Designing a Nanobody Against a MarR-Type Protein

The target is an HTH marR-type domain-containing protein from Sulfolobaceae, possibly one domain of it.

Target sequence: MDYTLSETAQKLLVALLKKDGVTIRELIDLAEVNNTPALRALEELQKYKLIREERETTFPRRRLIYLTDDGKYVATRIKEIMEVLVKNHPPI

Starting nanobody, numbered sequentially along the chain: QVQLQESGGGLVQPGGSLRLSCAASGSTIRNSNVGWYRQAPGKQREPVAISAGFSVEVYAEPVKGRFTISRDNAQNKVYLQMNSLKPEDTAVYYCWLKKRGESEGSWGQGTQVTVSS

The predicted pose of the binder on its target:
């Protein structure tokens, strides 16, 4: 399959659906992923225009990560897939 | 070994609310699936609410809109807020935790919830 998202990229998207406008550090903590895979996954998401960065206009001018409209659409679909899987096979 | 201790059960009138708490020790709840199951007398234990670690939350149909699972990774606790309680919610409620890659989850000892007039 030529078009896919890594597991880490999917976790970042779903975490951003819960809360965006966060720093990279906050996002890594929220998504419960490792730093190095997270940085690579952010490059994936940027490549597909699923996230955008904004810098604050006031000090300390933090870099904040947001979902794009397409990012929200994709993240919602990923979350829905996971919900169906858990519903149909509850873990024990 | 993970140990789970539930609290917050009790007797409540229909329409009332309870908040269940589950304290985990021996392992962190971060990167784990956590949840609440319940067992009524003469019935099989059934899932109520499951939190899959990266913001995926699934509820059994009878409790949707009334129950809310949450977690506090810093305090290593899982919660179940139960609103608009009905007599059919009467059961022993069990906290459940399963770490990634493990074949089986761990169970708490259970807390009784009784909804009656």
């Amino acid at each position: 399959m030529d078009y896919t998202l890594s597991e880490t990229a999917q976790k970042l998207l779903v975490a951003l659906l819960k809360k965006d406008g966060v720093t990279i550090r906050e996002l890594i903590d929220l998504a419960e992923v490792n730093n190095t895979p997270a940085l690579r996954a952010l490059e994936e998401l940027q490549k597909y225009k699923l996230i955008r960065e904004e810098r604050e206009t006031t000090f300390p001018r933090r870099r904040l990560i947001y979902l794009t409209d397409d990012g929200k659409y994709v993240a919602t679909r990923i979350k829905e897939i996971m919900e169906v899987l858990v519903k149909n096979h509850p873990p024990i | 070994q993970v140990q789970l201790q539930e609290s917050g059960g009790g007797l409540v009138q229909p329409g009332g609310s309870l908040r269940l708490s589950c304290a985990a020790s021996g392992s962190t709840i971060r990167n784990s699936n956590v949840g609440w199951y319940r067992q009524a007398p003469g019935k099989q234990r059934e899932p109520v609410a499951i939190s899959a670690g990266f913001s995926v939350e699934v509820y059994a149909e009878p409790v949707k809109g009334r129950f809310t699972i949450s977690r506090d990774n810093a305090q290593n606790k899982v919660y179940l807020q139960m609103n608009s309680l009905k007599p059919e919610d009467t059961a022993v409620y069990y906290c459940w935790l399963k770490k990634r890659g493990e074949s089986e989850g761990s169970w708490g000892q259970g807390t009784q919830v009784t909804v009656s007039s």

All structures and binding outcomes here are predictions from modeled interfaces, not measurements.

Step 1. The first mutations are R30S in CDR1, F54Y in CDR2 and S103E in CDR3. The parent, meaning the best design so far, is the starting nanobody, which has no reliable pose from which to read contacts. In predicted binding, variant and parent are about tied. The variant cannot be placed with confidence either, so the parent stays.

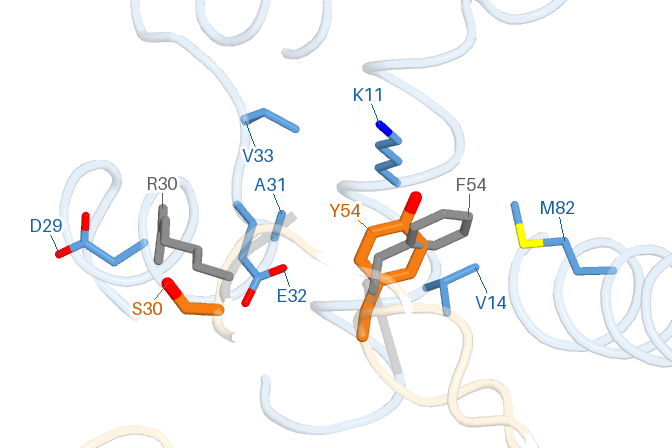
F54Y and R30S with target Lys11, Val14, Asp29 and Glu32; old side chains are gray, new ones orange and target residues blue. Dashes in these pictures mark polar contacts in a single prediction; only those that persist from model to model count as bonds in the text.

Step 2. G53Q, V56K and V58K put long polar side chains into CDR2, replacing residues whose partners are unknown. The prediction is that binding goes down. The pose remains uncertain, so the loss cannot be traced to either lysine or to the glutamine.

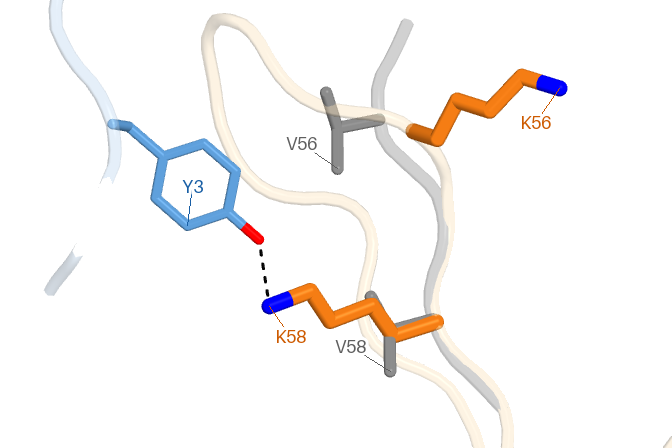
V56K and V58K with target Tyr3, the old binder laid onto the new pose.

Step 3. N31K adds a positive charge to CDR1, while K98M and R100Q remove positive charges from CDR3. None of the old residues has an established contact. The combination is predicted to be roughly affinity-neutral. No dependable pose emerges, and the mutations are dropped.

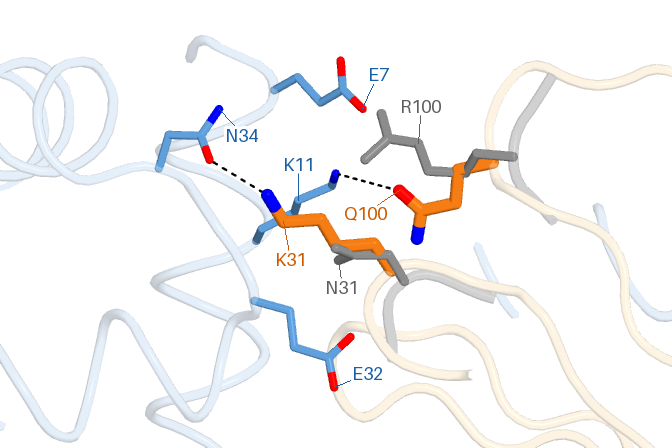
N31K and R100Q with target Glu7, Lys11, Glu32 and Asn34.

Step 4. N31S shortens a CDR1 side chain, and F54I and V58K alter CDR2 of the still unplaced parent. Following these mutations, the target is expected to be bound less well. V58K has now appeared in two weaker variants, but always in company and without a trustworthy structure.

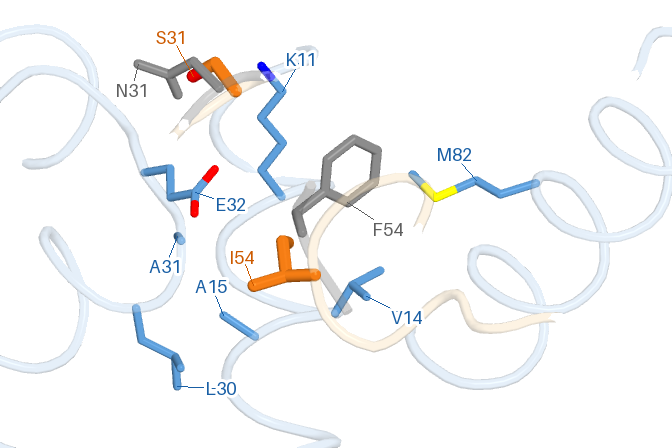
F54I and N31S with target Lys11, Val14, Glu32 and Met82.

Step 5. V56Y alone swaps a small branched CDR2 side chain, with no known partner, for an aromatic ring. The predicted advantage goes to the parent. Tyrosine may be too bulky here, although the unresolved pose cannot confirm this.

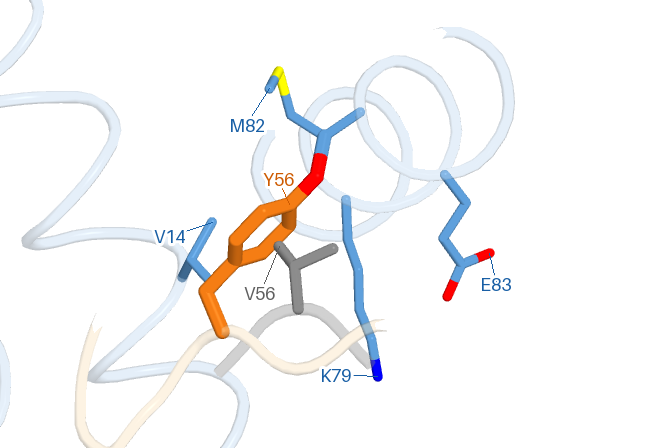
V56Y with target Val14, Lys79, Met82 and Glu83.

Step 6. G53L and S55A make CDR2 more hydrophobic, and R100K keeps a positive charge in CDR3. The old contacts are again unknown. Predicted binding is essentially flat. The variant finds no settled position on the target and is set aside.

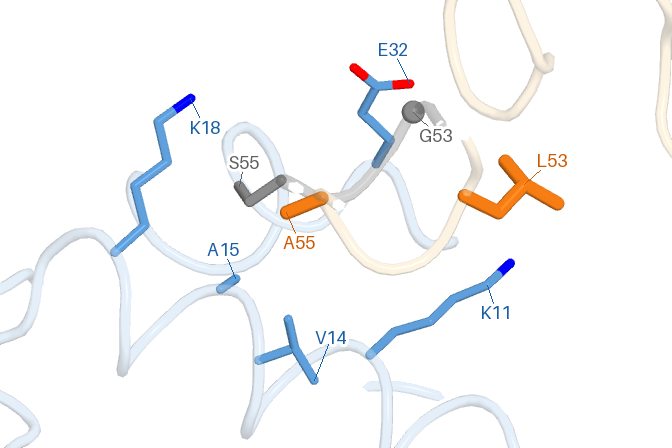
S55A and G53L with target Lys11, Val14, Lys18 and Glu32.

Step 7. S55V and S103V replace serines with valines, and E57R reverses a charge in CDR2, all at positions without defined contacts. In the model, this set is affinity-reducing. With neither complex reliably placed, the cause stays open.

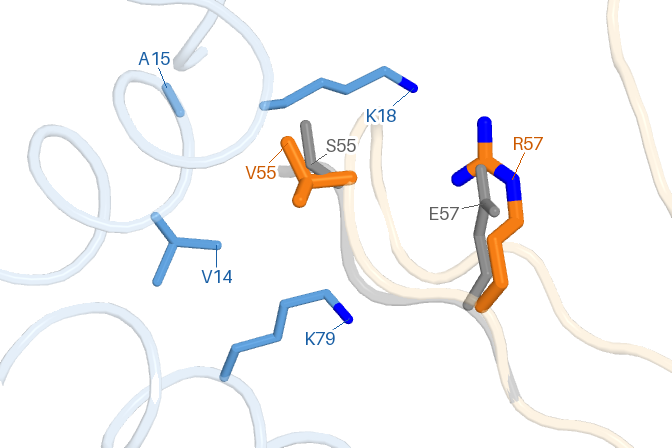
S55V and E57R with target Val14, Ala15, Lys18 and Lys79.

Step 8. N31G removes the side chain of a CDR1 asparagine that has no assignable partner. The target is predicted to be bound better than by the parent. A confident pose now appears, in which the backbone of Gly31 hydrogen-bonds to Glu32 in a target loop. Glycine tolerates tight spaces and unusual backbone angles, which may help CDR1 settle there. This variant becomes the parent.

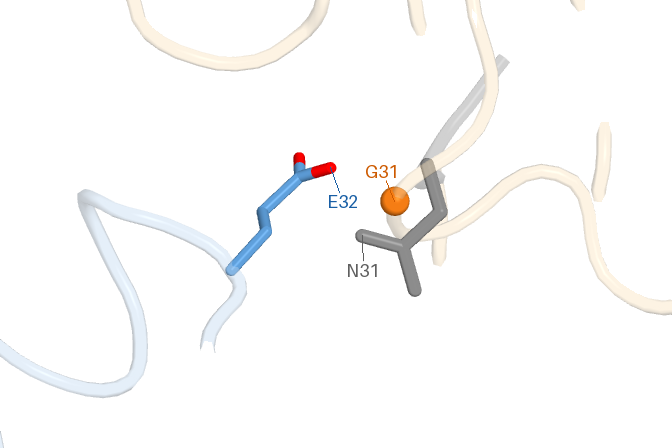
N31G with target Glu32.

Step 9. V56N changes a CDR2 valine that rests against Met82 on a target helix. Predicted binding favors the parent by a wide margin. The confident pose is lost. Asparagine is close to valine in size but polar, so the likely problem is an amide facing a hydrophobic surface that cannot satisfy its hydrogen bonds.

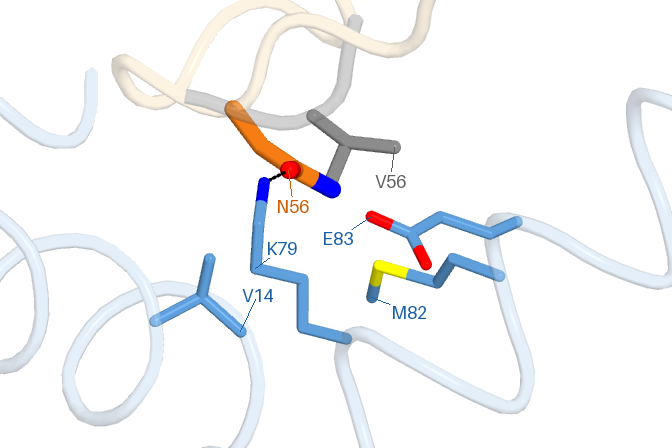
V56N with target Val14, Lys79, Met82 and Glu83.

Step 10. R30A, I50V and W96V each shrink a side chain. Arg30 bonds to the backbone of target Ile28, pairs with Asp29 and lies against Glu32. Ile50 touches target Val86 and Pro91, and Trp96 covers target Pro91 and Ile92. The computed result is little change in binding. Ala30 only grazes target Glu32, and framework Arg71 loses its salt bridge to that residue. However, Val50 adds target Ile92 to its partners, Val96 still touches it, and binder Asn33 and Ala52 gain packing. These gains may offset the losses. The parent is kept.

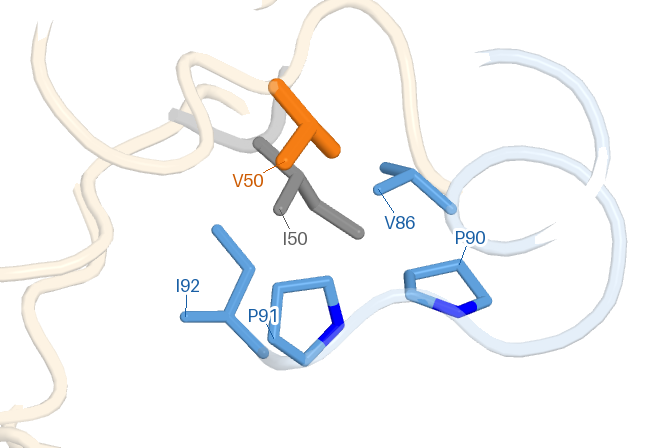
I50V with target Val86, Pro90, Pro91 and Ile92.

Step 11. I50W enlarges the residue lying on target Val86 and Pro91. K98F replaces a lysine that brushes target Ile92, and R100T removes an arginine that pairs with target Glu7 but sits near the like-charged Lys11. Together they are predicted to reduce affinity. The pose becomes unreliable. Crowding by Trp50 and loss of the salt bridge are both plausible causes.

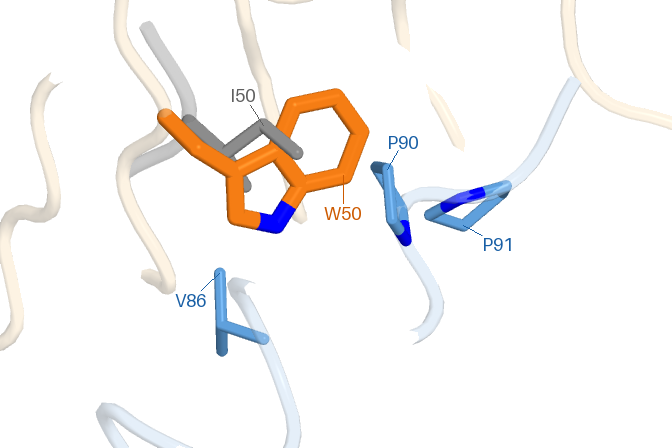
I50W with target Val86, Pro90 and Pro91.

Step 12. F54P in CDR2 is combined with W96L and K98R in CDR3. Phe54 lies against target Lys11, Val14, Ala31 and Met82, Trp96 covers target Pro91 and Ile92, and Lys98 skims target Ile92. After these mutations, the target is expected to be bound far better. Pro54 makes a backbone hydrogen bond to target Lys18 and touches Ala31 and Glu32. Leu96 keeps the tryptophan's partners, Arg98 and Asn33 meet target Pro91, and Val56 reaches target Glu83. Proline may fix CDR2 in a suitable shape, though no mutation can be credited alone. All three are carried forward.

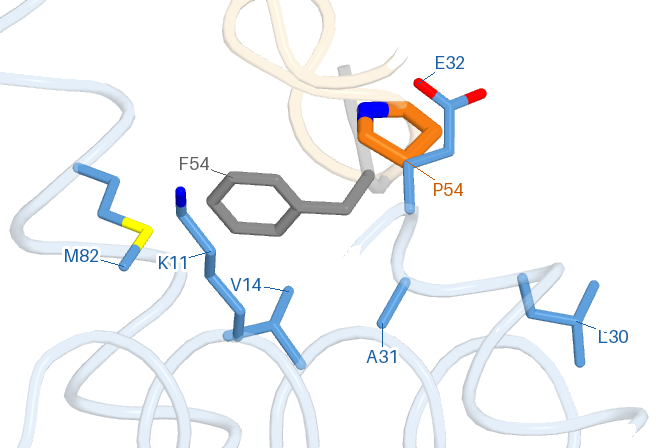
F54P with target Lys11, Val14, Ala31, Glu32 and Met82.

Step 13. G31K, V56F and G105L all add bulk. The Gly31 backbone bonds to target Glu32, Val56 contacts target Met82 and Glu83, and Gly105 forms a backbone-to-backbone hydrogen bond with target Ile92. The parent comes out ahead in predicted binding. Lys31 retains its backbone bond, and Phe56 extends to target Lys79 and Val86. Leu105, however, trades its hydrogen bond for packing, and framework Tyr37 and Pro47 lose their holds on target Pro91 and Pro90, with Tyr37 moving to Ile92. The wider contact may not repay this disturbance of the target's C-terminal tail.

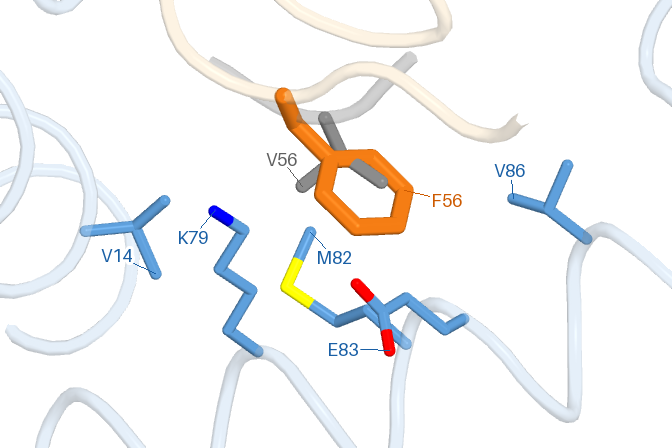
V56F with target Lys79, Met82, Glu83 and Val86.

Step 14. The next mutations are R30H, I50W and S103L. Arg30 bonds to the backbone of target Ile28 and Val33 and leans on Glu32, Ile50 sits on target Val86 and Pro91, and Ser103 hardly reaches target Ile92. Predicted binding is sharply down. As in the other variant containing Trp50, no reliable pose survives, which hints at limited room there without isolating the cause.

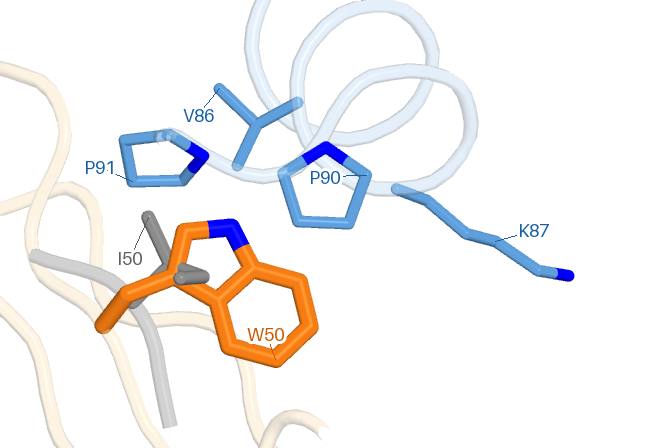
I50W with target Val86, Lys87, Pro90 and Pro91.

Step 15. R30K alters the arginine that grips the target backbone at Ile28 and Val33. I50R charges the position facing target Val86 and Pro91, and V56L lengthens the residue on target Met82 and Glu83. The model rates this set as strongly affinity-reducing. Lys30 keeps only its packing against target Glu32. Arg50 bonds to the backbone of target Val86 and touches Lys87 but leaves Pro91, while Leu56 adds target Val86. Binder Asn33, Tyr37 and Pro47 all lose contacts with the tail's prolines, which probably outweighs a new bond from Arg98 to target His89.

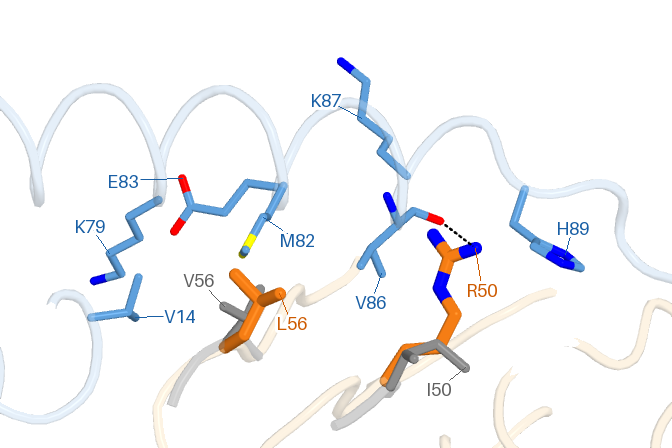
V56L and I50R with target Met82, Glu83, Val86, Lys87 and His89.

Step 16. R30H is now made alone, replacing the arginine bonded to the backbone of target Ile28 and Val33. The target is predicted to be bound less well than by the parent. His30 still touches target Glu32 but loses the hydrogen bonds. CDR2 also shifts: Pro54 leaves target Ala31 and Glu32 for Ala15, and Ser55 gains bonds to the target backbone. Arginine's reach probably helps anchor this pose, although the tie in step 10 shows that a variant can manage without it when other positions change too.

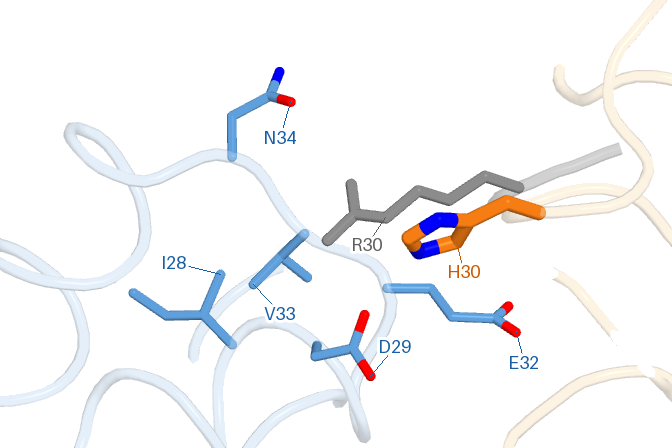
R30H with target Ile28, Asp29, Glu32 and Val33.

Step 17. E104I replaces a CDR3 glutamate that makes only glancing contact with target Ile92. In predicted binding, it is about even with the parent. Ile104 does pack against target Ile92, but this contact with the last residue of the chain apparently adds little. Glu104 is retained.

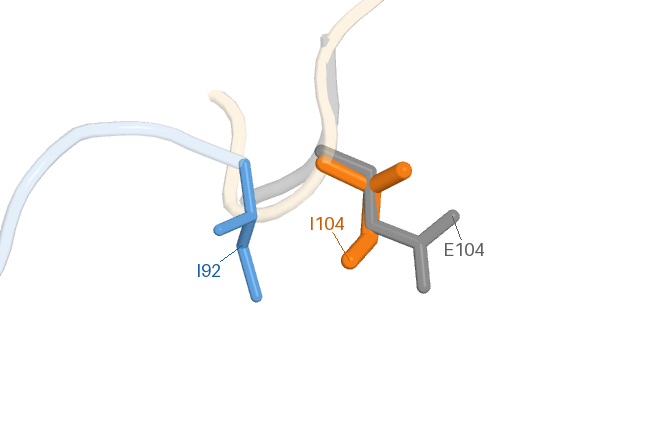
E104I with target Ile92.

Step 18. G53T and S55A in CDR2 are joined by S103Y in CDR3. Gly53 has no consistent partner, Ser55 touches target Val14, and Ser103 just brushes target Ile92. Here predicted binding is up. Thr53 meets target Lys11, Ala55 lies against target Val14 and Lys18, and Val56 gains target Val14, while Pro54 leaves target Ala31. Tyr103 remains peripheral. Small side chains probably suit Val14 and the aliphatic stems of the lysines on this helix, but the individual contributions are not separated. This variant becomes the parent.

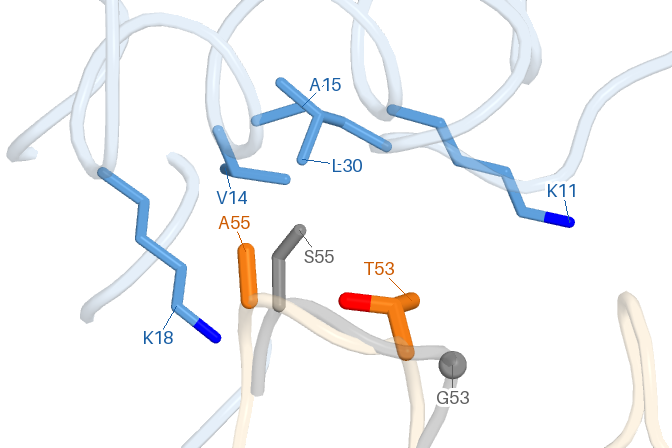
S55A and G53T with target Lys11, Val14, Ala15 and Lys18.

Step 19. R30W and G31A alter CDR1, and P54F restores the original CDR2 phenylalanine. Arg30 bonds to the backbone of target Ile28 and Val33 and pairs with Asp29, and the Gly31 backbone bonds to target Glu32. Pro54 touches that glutamate and bonds through its backbone to target Lys18. The combination is predicted to lower affinity greatly. Ala31 keeps its bond, but Trp30 offers only packing against target Glu32 and Val33. Phe54 moves to target Glu7, Gln10, Lys11 and Met82, and Ala55 and Val56 lose target Val14. Despite a new salt bridge from Glu57 to target Lys18, lost hydrogen bonds and a displaced CDR2 probably dominate.

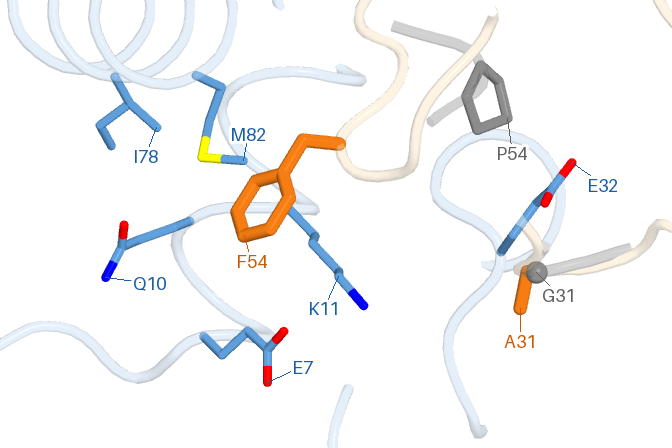
P54F and G31A with target Glu7, Lys11, Glu32 and Met82, the old binder laid onto the new pose.

The best design is the one from step 18, carrying N31G, G53T, F54P, S55A, W96L, K98R and S103Y. It has a confidently modeled interface and is predicted to bind far better than the starting nanobody.

Final sequence: QVQLQESGGGLVQPGGSLRLSCAASGSTIRGSNVGWYRQAPGKQREPVAISATPAVEVYAEPVKGRFTISRDNAQNKVYLQMNSLKPEDTAVYYCLLRKRGEYEGSWGQGTQVTVSS

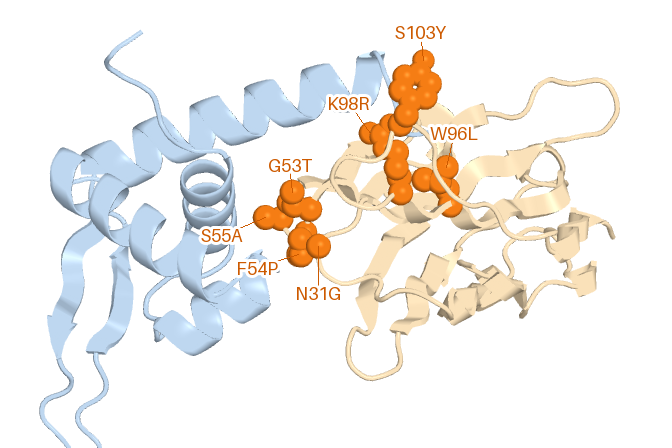
The final complex, with the target pale blue, the binder pale orange and the side chains that differ from the start as orange spheres.

At the target loop around Glu32, the predictions favor polar anchoring. Binder Arg30 reaches the nearby backbone and Asp29, while the Gly31 backbone and framework Arg71 and Asn73 engage Glu32 itself. Glycine at position 31 is the only improvement demonstrated by a lone mutation.

Across the target helices, they favor a compact, largely nonpolar CDR2. Thr53, Pro54 and Ala55 fit along target Lys11, Val14 and Lys18. Val56 lies on target Val14 and Met82, and Val58 on target Glu83, Val86 and Lys87. From CDR3, Arg100 adds a salt bridge to target Glu7.

At the target's Pro90, Pro91 and Ile92 tail, they favor medium aliphatic side chains at binder positions 50 and 96, packing from Asn33, Pro47, Arg98 and Trp107, and hydrogen bonds to the target backbone from Tyr37 and Gly105.

The predictions argue against polar or aromatic replacements for Val56 and against histidine at position 30. Less directly, since these were tried only in combination, they discourage tryptophan or arginine at position 50, lysine at 58 and a return to phenylalanine at 54. Extra contact alone is a poor guide on this target, especially when it comes at the cost of backbone hydrogen bonds or the hold on the tail.